# A nanobody against the sulfur relay protein DsrH

## The starting complex

The target is DsrH, a bacterial sulfur relay protein, and the binder is a 122-residue nanobody. All structures and binding changes here come from computer prediction, with nothing measured in the lab.

Target sequence: MILHHIQTSVMADNALSTCLRYIYPTDSILLSSDAVNCLLQTQWQQALADVKLFVLQDDVVARGLFDRLMIILASEAAGSFDIIDYSQFVEQSLLHDKVITW

Starting nanobody: QVQLQESGGGLVQAGGSLRLSCAASGNDIEHYEMGWYRQAPGKEREFVASIGHTGYADYADSVKGRFTISRDNAKNTVYLQMNSLKPEDTAVYYCAVDVFDFDTGRPSEEYWGQGTQVTVSS

Backbone model:
Amino acid sequence: MILHHIQTSVMADNALSTCLRYIYPTDSILLSSDAVNCLLQTQWQQALADVKLFVLQDDVVARGLFDRLMIILASEAAGSFDIIDYSQFVEQSLLHDKVITW
Amino acid sequence: QVQLQESGGGLVQAGGSLRLSCAASGNDIEHYEMGWYRQAPGKEREFVASIGHTGYADYADSVKGRFTISRDNAKNTVYLQMNSLKPEDTAVYYCAVDVFDFDTGRPSEEYWGQGTQVTVSS
Repeated sequence: MILHHIQTSVMADNALSTCLRYIYPTDSILLSSDAVNCLLQTQWQQALADVKLFVLQDDVVARGLFDRLMIILASEAAGSFDIIDYSQFVEQSLLHDKVITW
Repeated sequence: QVQLQESGGGLVQAGGSLRLSCAASGNDIEHYEMGWYRQAPGKEREFVASIGHTGYADYADSVKGRFTISRDNAKNTVYLQMNSLKPEDTAVYYCAVDVFDFDTGRPSEEYWGQGTQVTVSS
């Protein structure tokens, strides 16, 4: 059970698409930094809908995205995801067998 | 330790359709990502489509909207539905599997089928 940590924009590299290509059903994704912006795009909402997904709250708030992500969450366009703080991120890291940073 | 058998290739007129199948057998096949690649005469082998363990499908830009990859896990079989075929799609189509080595950041344990010929006439 791996926690996949994606930090870069989908505009900058292929980290998220490569992760999704190889991710196992038991794994989770954490979006942080510029990677949180991907949830504004329909293609990535759809790609992430069946994945266990965490999004780092501080990075969402810093980009002014919280209200928009709450609308996306309510509509289930990207499935059910959790907006988590740093303490919850540490907790998840301990619950997973490994954390991989892309 | 993985064996792949492609089928479904053939000759088709432009605008037509074909469905390729790739049956996989071997140890731990559920751990492998499956995909399709193709090689036209005189060209390098290129990525066509892949499907991940969660059903995430990815496509080369040249086939988006025309090709669809799908997977039947009960049969360990991946399919490539090819619609609106063009002469440029003429190639040998290969099924391939691999696993990702997250420690090195690279694919590993690659296995390839023998390939199936697809010829699209104008």

Residues are numbered sequentially along each chain, without an antibody numbering scheme. The nanobody sits over the end of a target helix, Thr18 to Tyr22, and the following loop, Ile23 to Pro25. CDR1 and CDR2 meet the helix and loop, framework residues touch target Arg21, and CDR3 reaches from the helix to strands near the target's two ends.

Each mutant is built on and compared with the template, the best design so far, which is initially the starting nanobody.

## CDR2 and the target's helices

Would Gly52 to Asp with Tyr56 to Trp, both in CDR2, make the binder better? Probably not; it looks far worse. In the template, Gly52 grazes target Arg21, and Tyr56 rests on target Leu20 and Ala47. The mutant has no reliable pose. Either larger side chain may crowd the helices.

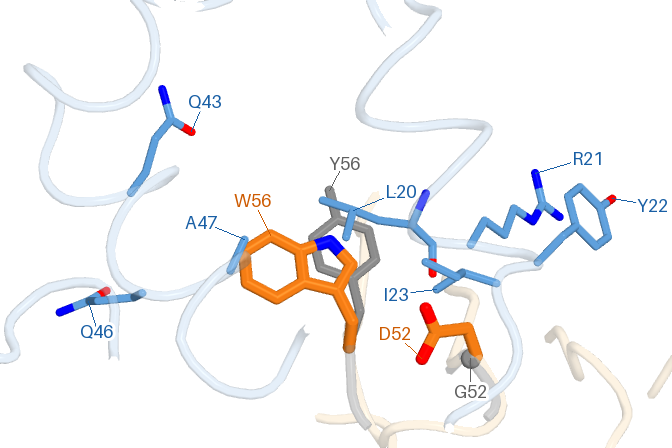
Gly52 to Asp and Tyr56 to Trp, overlaid on the template's pose near target Leu20, Arg21 and Ala47, with old side chains gray, new ones orange and target residues blue. These views use one predicted model apiece and draw its polar contacts as dashes; the text follows the consensus of the predictions, so the two can differ.

What's the likely effect of His53 to Tyr with Tyr56 to Pro, also in CDR2? Likely a loss in binding. His53 lies against target Ile23, Tyr24 and Pro25, whereas Tyr53 keeps only Pro25. Pro56 gives up target Leu20 and just brushes Ala47. The pose shifts, and new CDR1 contacts apparently cannot offset the weaker CDR2 packing.

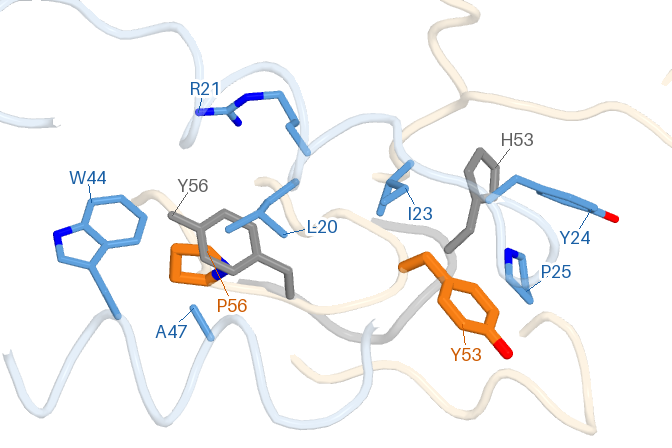
His53 to Tyr and Tyr56 to Pro beside target Leu20, Ile23, Tyr24, Pro25 and Ala47.

What consequence do His31 to Asn in CDR1, His53 to Glu in CDR2 and Asp98 to Ala in CDR3 have? Predicted binding becomes far weaker, with no dependable pose. The template's His31 forms a backbone hydrogen bond with target Tyr24, and its Asp98 hydrogen-bonds to target Tyr22. Glu53 would bring a charge to a largely nonpolar loop, though any of the three could be responsible.

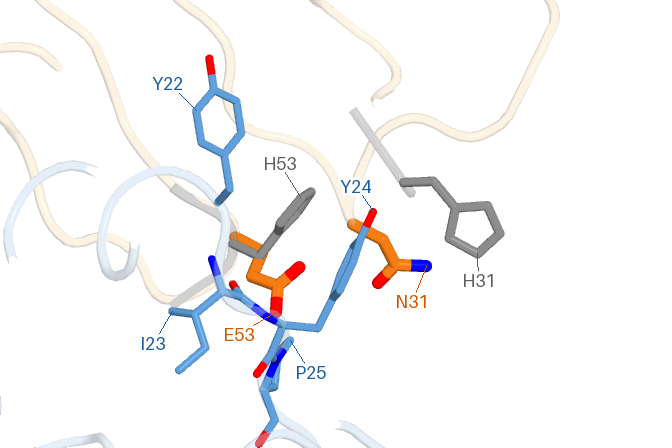
His31 to Asn and His53 to Glu, overlaid on the template's pose near target Tyr22 to Pro25.

Is the CDR2 mutant with Thr54 to Asp and Tyr56 to Leu affinity-enhancing, affinity-reducing or neutral? It is predicted to be strongly affinity-reducing, and its placement is uncertain. Thr54 leans on target Pro25, which offers a carboxylate no partner. Leucine stays hydrophobic but may cover target Leu20 and Ala47 less well than a ring.

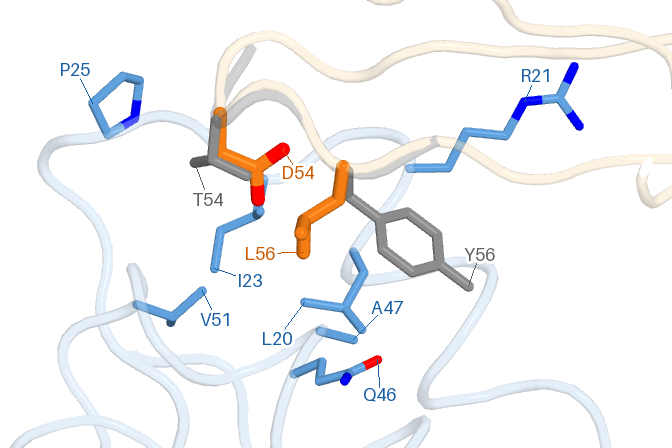
Thr54 to Asp and Tyr56 to Leu, overlaid on the template's pose near target Leu20, Pro25 and Ala47.

Is the mutant with Tyr56 to Arg in CDR2 and Pro107 to Leu in CDR3 expected to bind worse? Yes, far worse, with no credible pose. Arginine would put a positive charge by target Leu20 and Arg21. Pro107 hardly meets target Tyr22, but its rigidity may help shape CDR3.

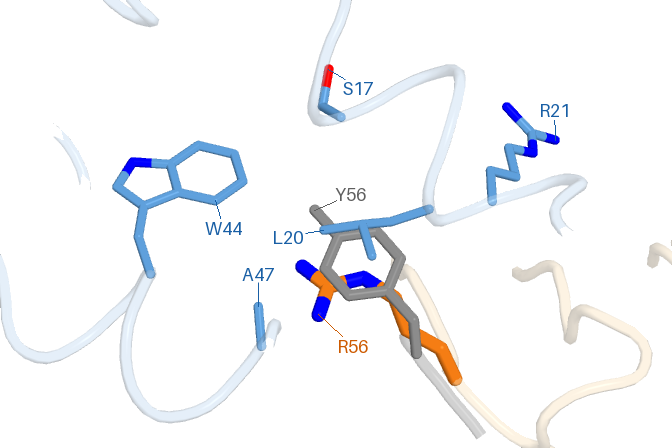
Tyr56 to Arg beside target Leu20, Arg21, Trp44 and Ala47.

Would Ser50 to Tyr and Tyr56 to Trp in CDR2, plus Phe100 to Val in CDR3, improve the binder? Probably not; it looks far worse and has no settled pose. Ser50 hydrogen-bonds to target Arg21, where two bigger rings might not fit. Valine would probably fall short of Phe100's target partners, Thr18, Tyr22 and Trp102.

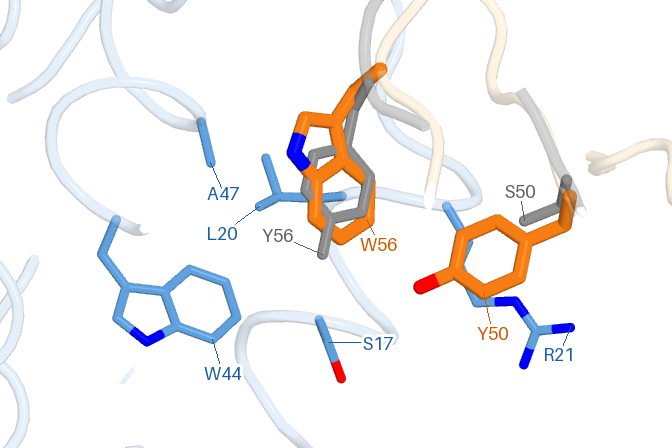
Ser50 to Tyr and Tyr56 to Trp beside target Leu20, Arg21, Trp44 and Ala47.

## CDR1, CDR2 and the Arg21 to Pro25 stretch

What's the likely effect of Glu33 to Gly in CDR1 with Thr54 to Asp in CDR2? Likely a large loss in binding, with no trustworthy pose. Glu33 forms a salt bridge with target Arg21 and lies against target Tyr22, and glycine can do neither. Aspartate again brings charge toward target Pro25, so the two effects cannot be separated.

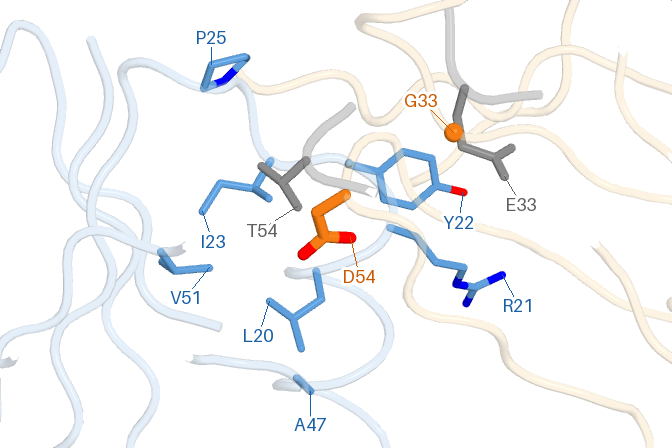
Glu33 to Gly and Thr54 to Asp beside target Arg21, Tyr22 and Pro25.

What do Glu30 to Gly in CDR1 and Thr54 to Val in CDR2 do to binding? Predicted binding becomes stronger, and this mutant becomes the template. Glu30 only skims target Tyr24, while Gly30 forms a backbone hydrogen bond with it. Valine swaps threonine's hydroxyl for a methyl and extends its packing from target Pro25 to Ile23 and Val51, plausibly a better match for that nonpolar patch.

Nearby, binder His31 trades its backbone bond with Tyr24 for packing on target Tyr22 and Ile23 and a hydrogen bond to target Asp27. Binder Ser50 lets go of Arg21. Either mutation could drive the gain.

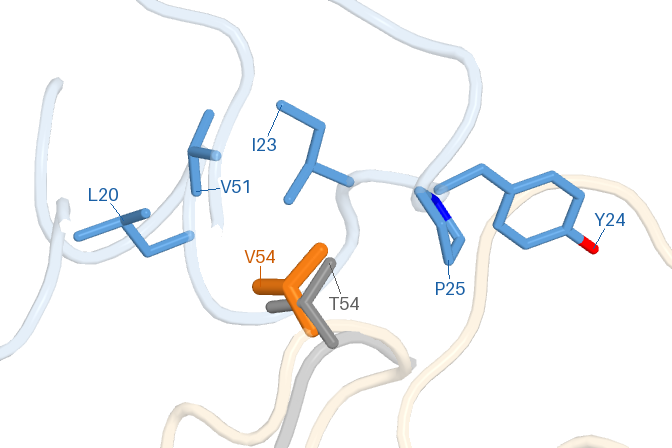
Thr54 to Val beside target Ile23, Pro25 and Val51.

## CDR3, the target's strands and the neighboring loop

How would you classify the CDR3 mutant with Phe100 to His, Phe102 to Arg and Asp103 to Gln? It is predicted to be strongly affinity-reducing, with no reliable pose. The template's Phe102 nestles among target His4, Tyr22, Ile100 and Trp102, and its Asp103 forms a salt bridge with target Lys98. The mutations make two hydrophobic positions polar and remove that charge pair.

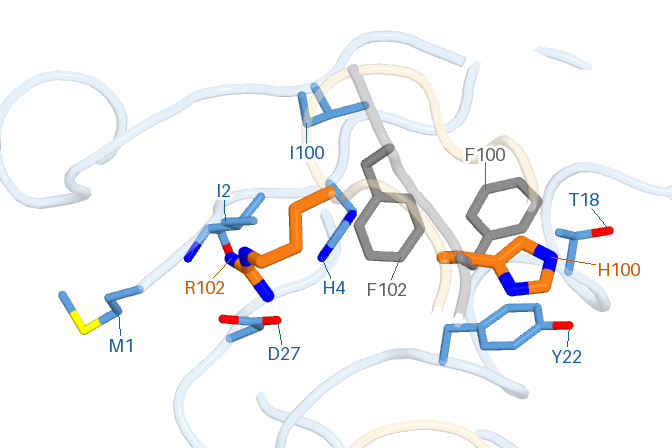
Phe100 to His and Phe102 to Arg, overlaid on the template's pose near target His4, Thr18, Tyr22 and Ile100.

Is the mutant with Gly52 to Gln in CDR2 and Phe100 to Tyr in CDR3 expected to bind worse? Yes, far worse, and its position is unresolved. Glutamine may lack room by target Arg21, or the added hydroxyl may fit poorly where Phe100 meets target Thr18 and Tyr22.

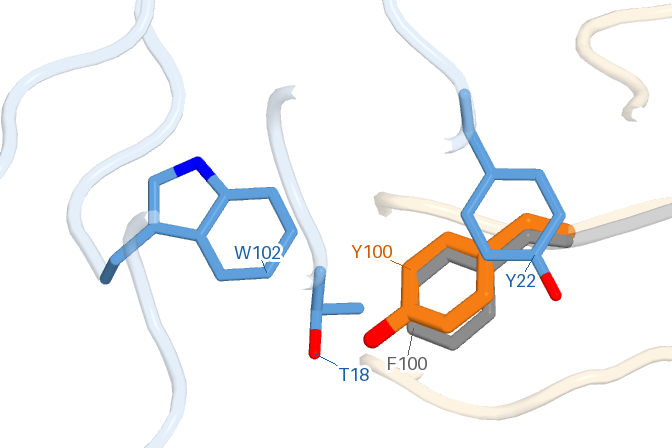
Phe100 to Tyr beside target Thr18, Tyr22 and Trp102.

Would Tyr32 to Asn in CDR1, with Asp98 to Ala and Gly105 to Arg in CDR3, make the binder better? Probably, yes, and this mutant becomes the template. Position 32 touches the target only lightly before and after, and Ala98 gives up the hydrogen bond to target Tyr22. Gly105 has no lasting contact, but Arg105 lies along target Ile100 and Trp102 and hydrogen-bonds to the backbone of target Thr101.

Arginine's long chain and polar tip seem suited to this strand, though its contribution is not isolated. Binder His31 also regains its backbone bond with Tyr24, and binder His53 and Phe100 recover contacts with target Ile23 and Trp102, respectively.

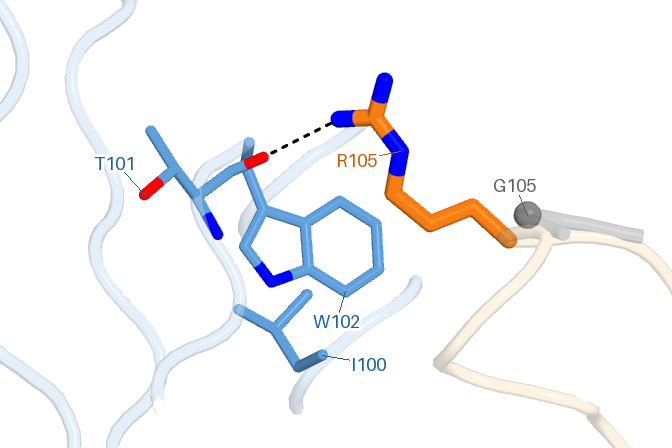
Gly105 to Arg beside target Ile100, Thr101 and Trp102.

What's the likely effect of His53 to Leu in CDR2 with Phe102 to Arg in CDR3? Likely a large loss in binding. Leu53 keeps target Tyr24 and exchanges Ile23 for Pro25. Binder Phe102 now packs against target Ile2, His4, Tyr22, Ile23 and Trp102, of which arginine retains only Ile2. A charge probably suits this largely hydrophobic pocket poorly.

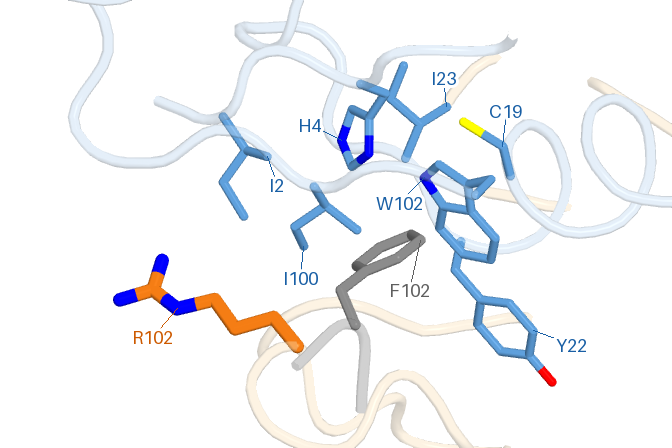
Phe102 to Arg with target Ile2, His4, Tyr22, Ile23 and Trp102.

What consequence do His31 to Tyr and Asn32 to Tyr in CDR1, plus Arg105 to Leu in CDR3, have? Predicted binding becomes far weaker. Tyr31 still touches target Tyr24 but loses histidine's hydrogen bonds and other packing, and Tyr32 makes no lasting contact. Leu105 keeps only target Trp102, having no polar tip for the Thr101 backbone. Lost hydrogen bonds at both sites may contribute.

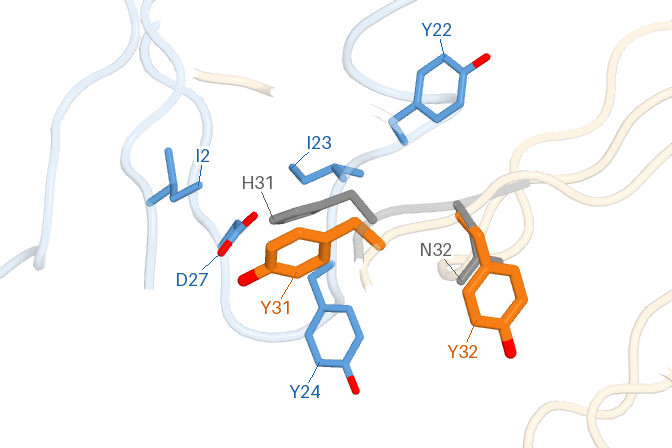
His31 to Tyr and Asn32 to Tyr near target Tyr22, Ile23, Tyr24 and Asp27.

Is the CDR3 mutant with Phe102 to Gln and Asp103 to Glu affinity-enhancing, affinity-reducing or neutral? The prediction is strongly affinity-reducing. Gln102 merely brushes target Ile2 and Tyr24, leaving the ring's packing unreplaced. Glu103 keeps its charge, yet the salt bridge with target Lys98 gives way to a backbone hydrogen bond, suggesting that geometry matters too.

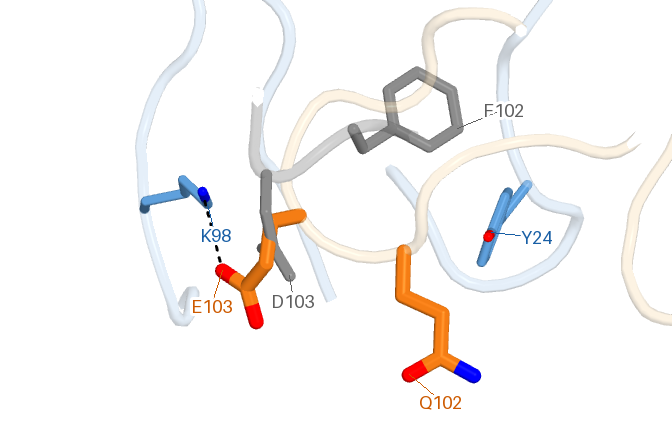
Phe102 to Gln and Asp103 to Glu near target Tyr24 and Lys98, with the template overlaid on the new pose.

Is the mutant with His53 to Ile in CDR2 and Arg105 to Val in CDR3 expected to bind worse? Yes, worse. Ile53 holds target Tyr24 and swaps Ile23 for Pro25. Val105 keeps target Trp102 but loses Ile100 and the bond to Thr101, again suggesting that length and a hydrogen-bond donor are useful there.

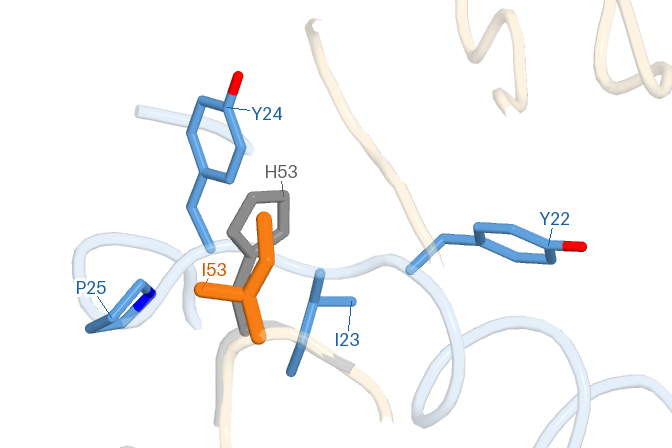
His53 to Ile beside target Tyr22, Ile23, Tyr24 and Pro25.

Would Phe100 to Leu with Phe102 to Trp, both in CDR3, improve the binder? Probably not; it looks worse. Leu100 retains target Tyr22 but loses target Thr18 and Trp102. The new tryptophan keeps most pocket contacts, exchanging target Ile23 for Ile100. Reduced packing at binder position 100 is the more visible cost, though the larger ring may contribute.

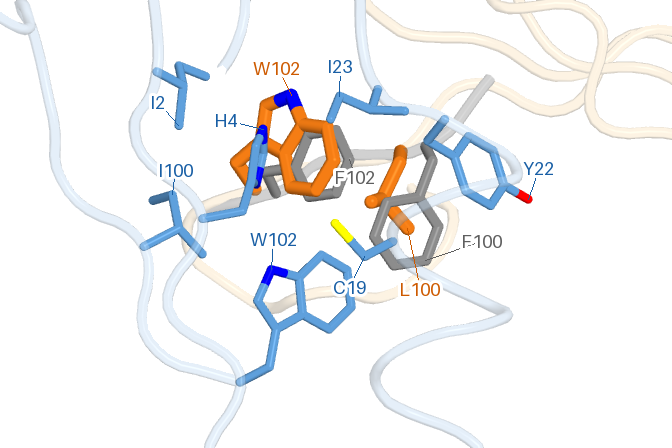
Phe100 to Leu and Phe102 to Trp near target Ile2, His4, Tyr22, Ile100 and Trp102.

## The CDR2 tip and CDR3

What's the likely effect of His53 to Glu with Val54 to Asp in CDR2? Likely a large loss in binding, with no dependable pose. The template's residues cover target Ile23, Tyr24 and Pro25. Two adjacent carboxylates would probably be costly to strip of water against this surface.

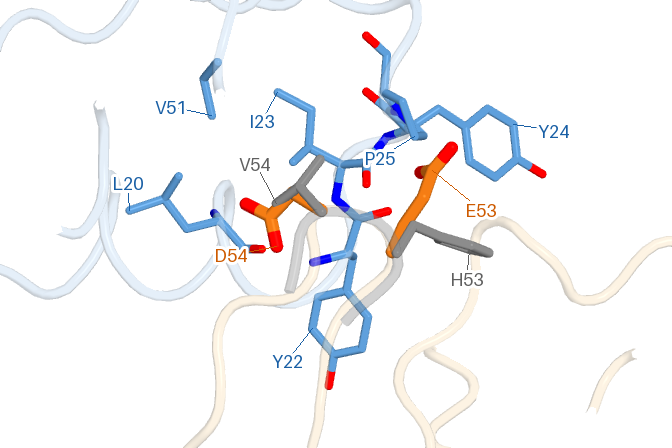
His53 to Glu and Val54 to Asp, overlaid on the template's pose near target Ile23, Tyr24, Pro25 and Val51.

What do Val54 to Asp in CDR2 and Phe102 to Thr in CDR3 do to binding? Predicted binding becomes far weaker. The nanobody adopts a different pose in which neither new residue holds a contact. Hydrophobic packing disappears at both target Pro25 and the pocket by target His4, which may explain the move.

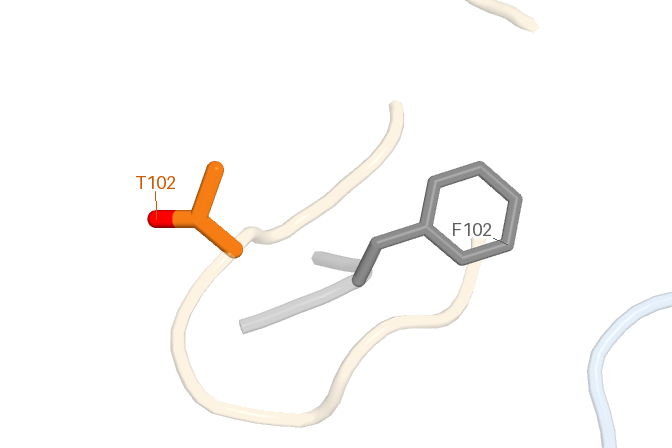
Phe102 to Thr, with the template overlaid on the new pose and no target residue near enough to draw.

How would you classify the mutant with His53 to Leu in CDR2 and Arg106 to Ser in CDR3? It is predicted to be affinity-enhancing and becomes the template. Leu53 keeps target Tyr24 but drops Ile23, and position 106 has no lasting contact before or after. Binder Phe102 gains target Cys19, while binder Gly30 loses its bond to Tyr24 and Arg105 leaves target Ile100.

These contacts do not clearly explain the gain. Leucine's presence here does suggest that Arg102 is the main liability in the earlier Leu53 mutant.

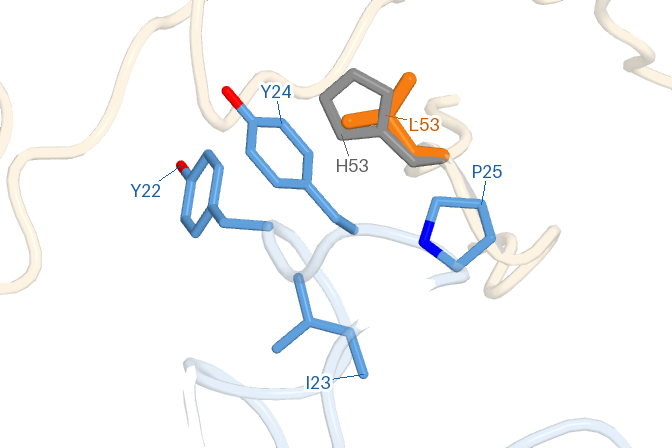
His53 to Leu beside target Tyr22, Ile23, Tyr24 and Pro25.

## The whole interface

This last template is the best design, with a confidently modelled interface and far better predicted binding than the start. It carries Glu30 to Gly, Tyr32 to Asn, His53 to Leu, Thr54 to Val, Asp98 to Ala, Gly105 to Arg and Arg106 to Ser.

Final nanobody: QVQLQESGGGLVQAGGSLRLSCAASGNDIGHNEMGWYRQAPGKEREFVASIGLVGYADYADSVKGRFTISRDNAKNTVYLQMNSLKPEDTAVYYCAVAVFDFDTRSPSEEYWGQGTQVTVSS

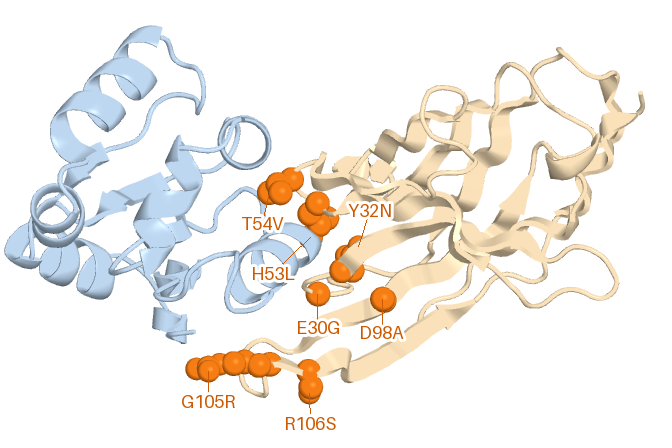
The final complex, with the target pale blue, the binder pale orange and side chains that differ from the start as orange spheres.

Every mutant combines mutations, so preferences at single positions are inferences. The predictions favor phenylalanine at binder positions 100 and 102, flanking target Tyr22 and Trp102, with the second ring reaching target Ile2, His4, Cys19 and Ile23. In CDR2, they favor Tyr56 over target Leu20, Arg21, Trp44 and Ala47, a small nonpolar Val54 against target Ile23, Pro25 and Val51, and an uncharged residue such as Leu53 on target Tyr24.

Around this hydrophobic core, they favor specific polar pairs: binder Glu33 with target Arg21, binder Asp103 with target Lys98, binder His31 with target Asp27, and binder Arg105 with the target's Thr101 backbone.

The changes to avoid, judging by the mutants predicted to bind worse, are acids at binder positions 53 and 54, polar or charged residues at 102, larger residues at Gly52, short nonpolar ones at 105, and the replacements tried for Tyr56 and Phe100.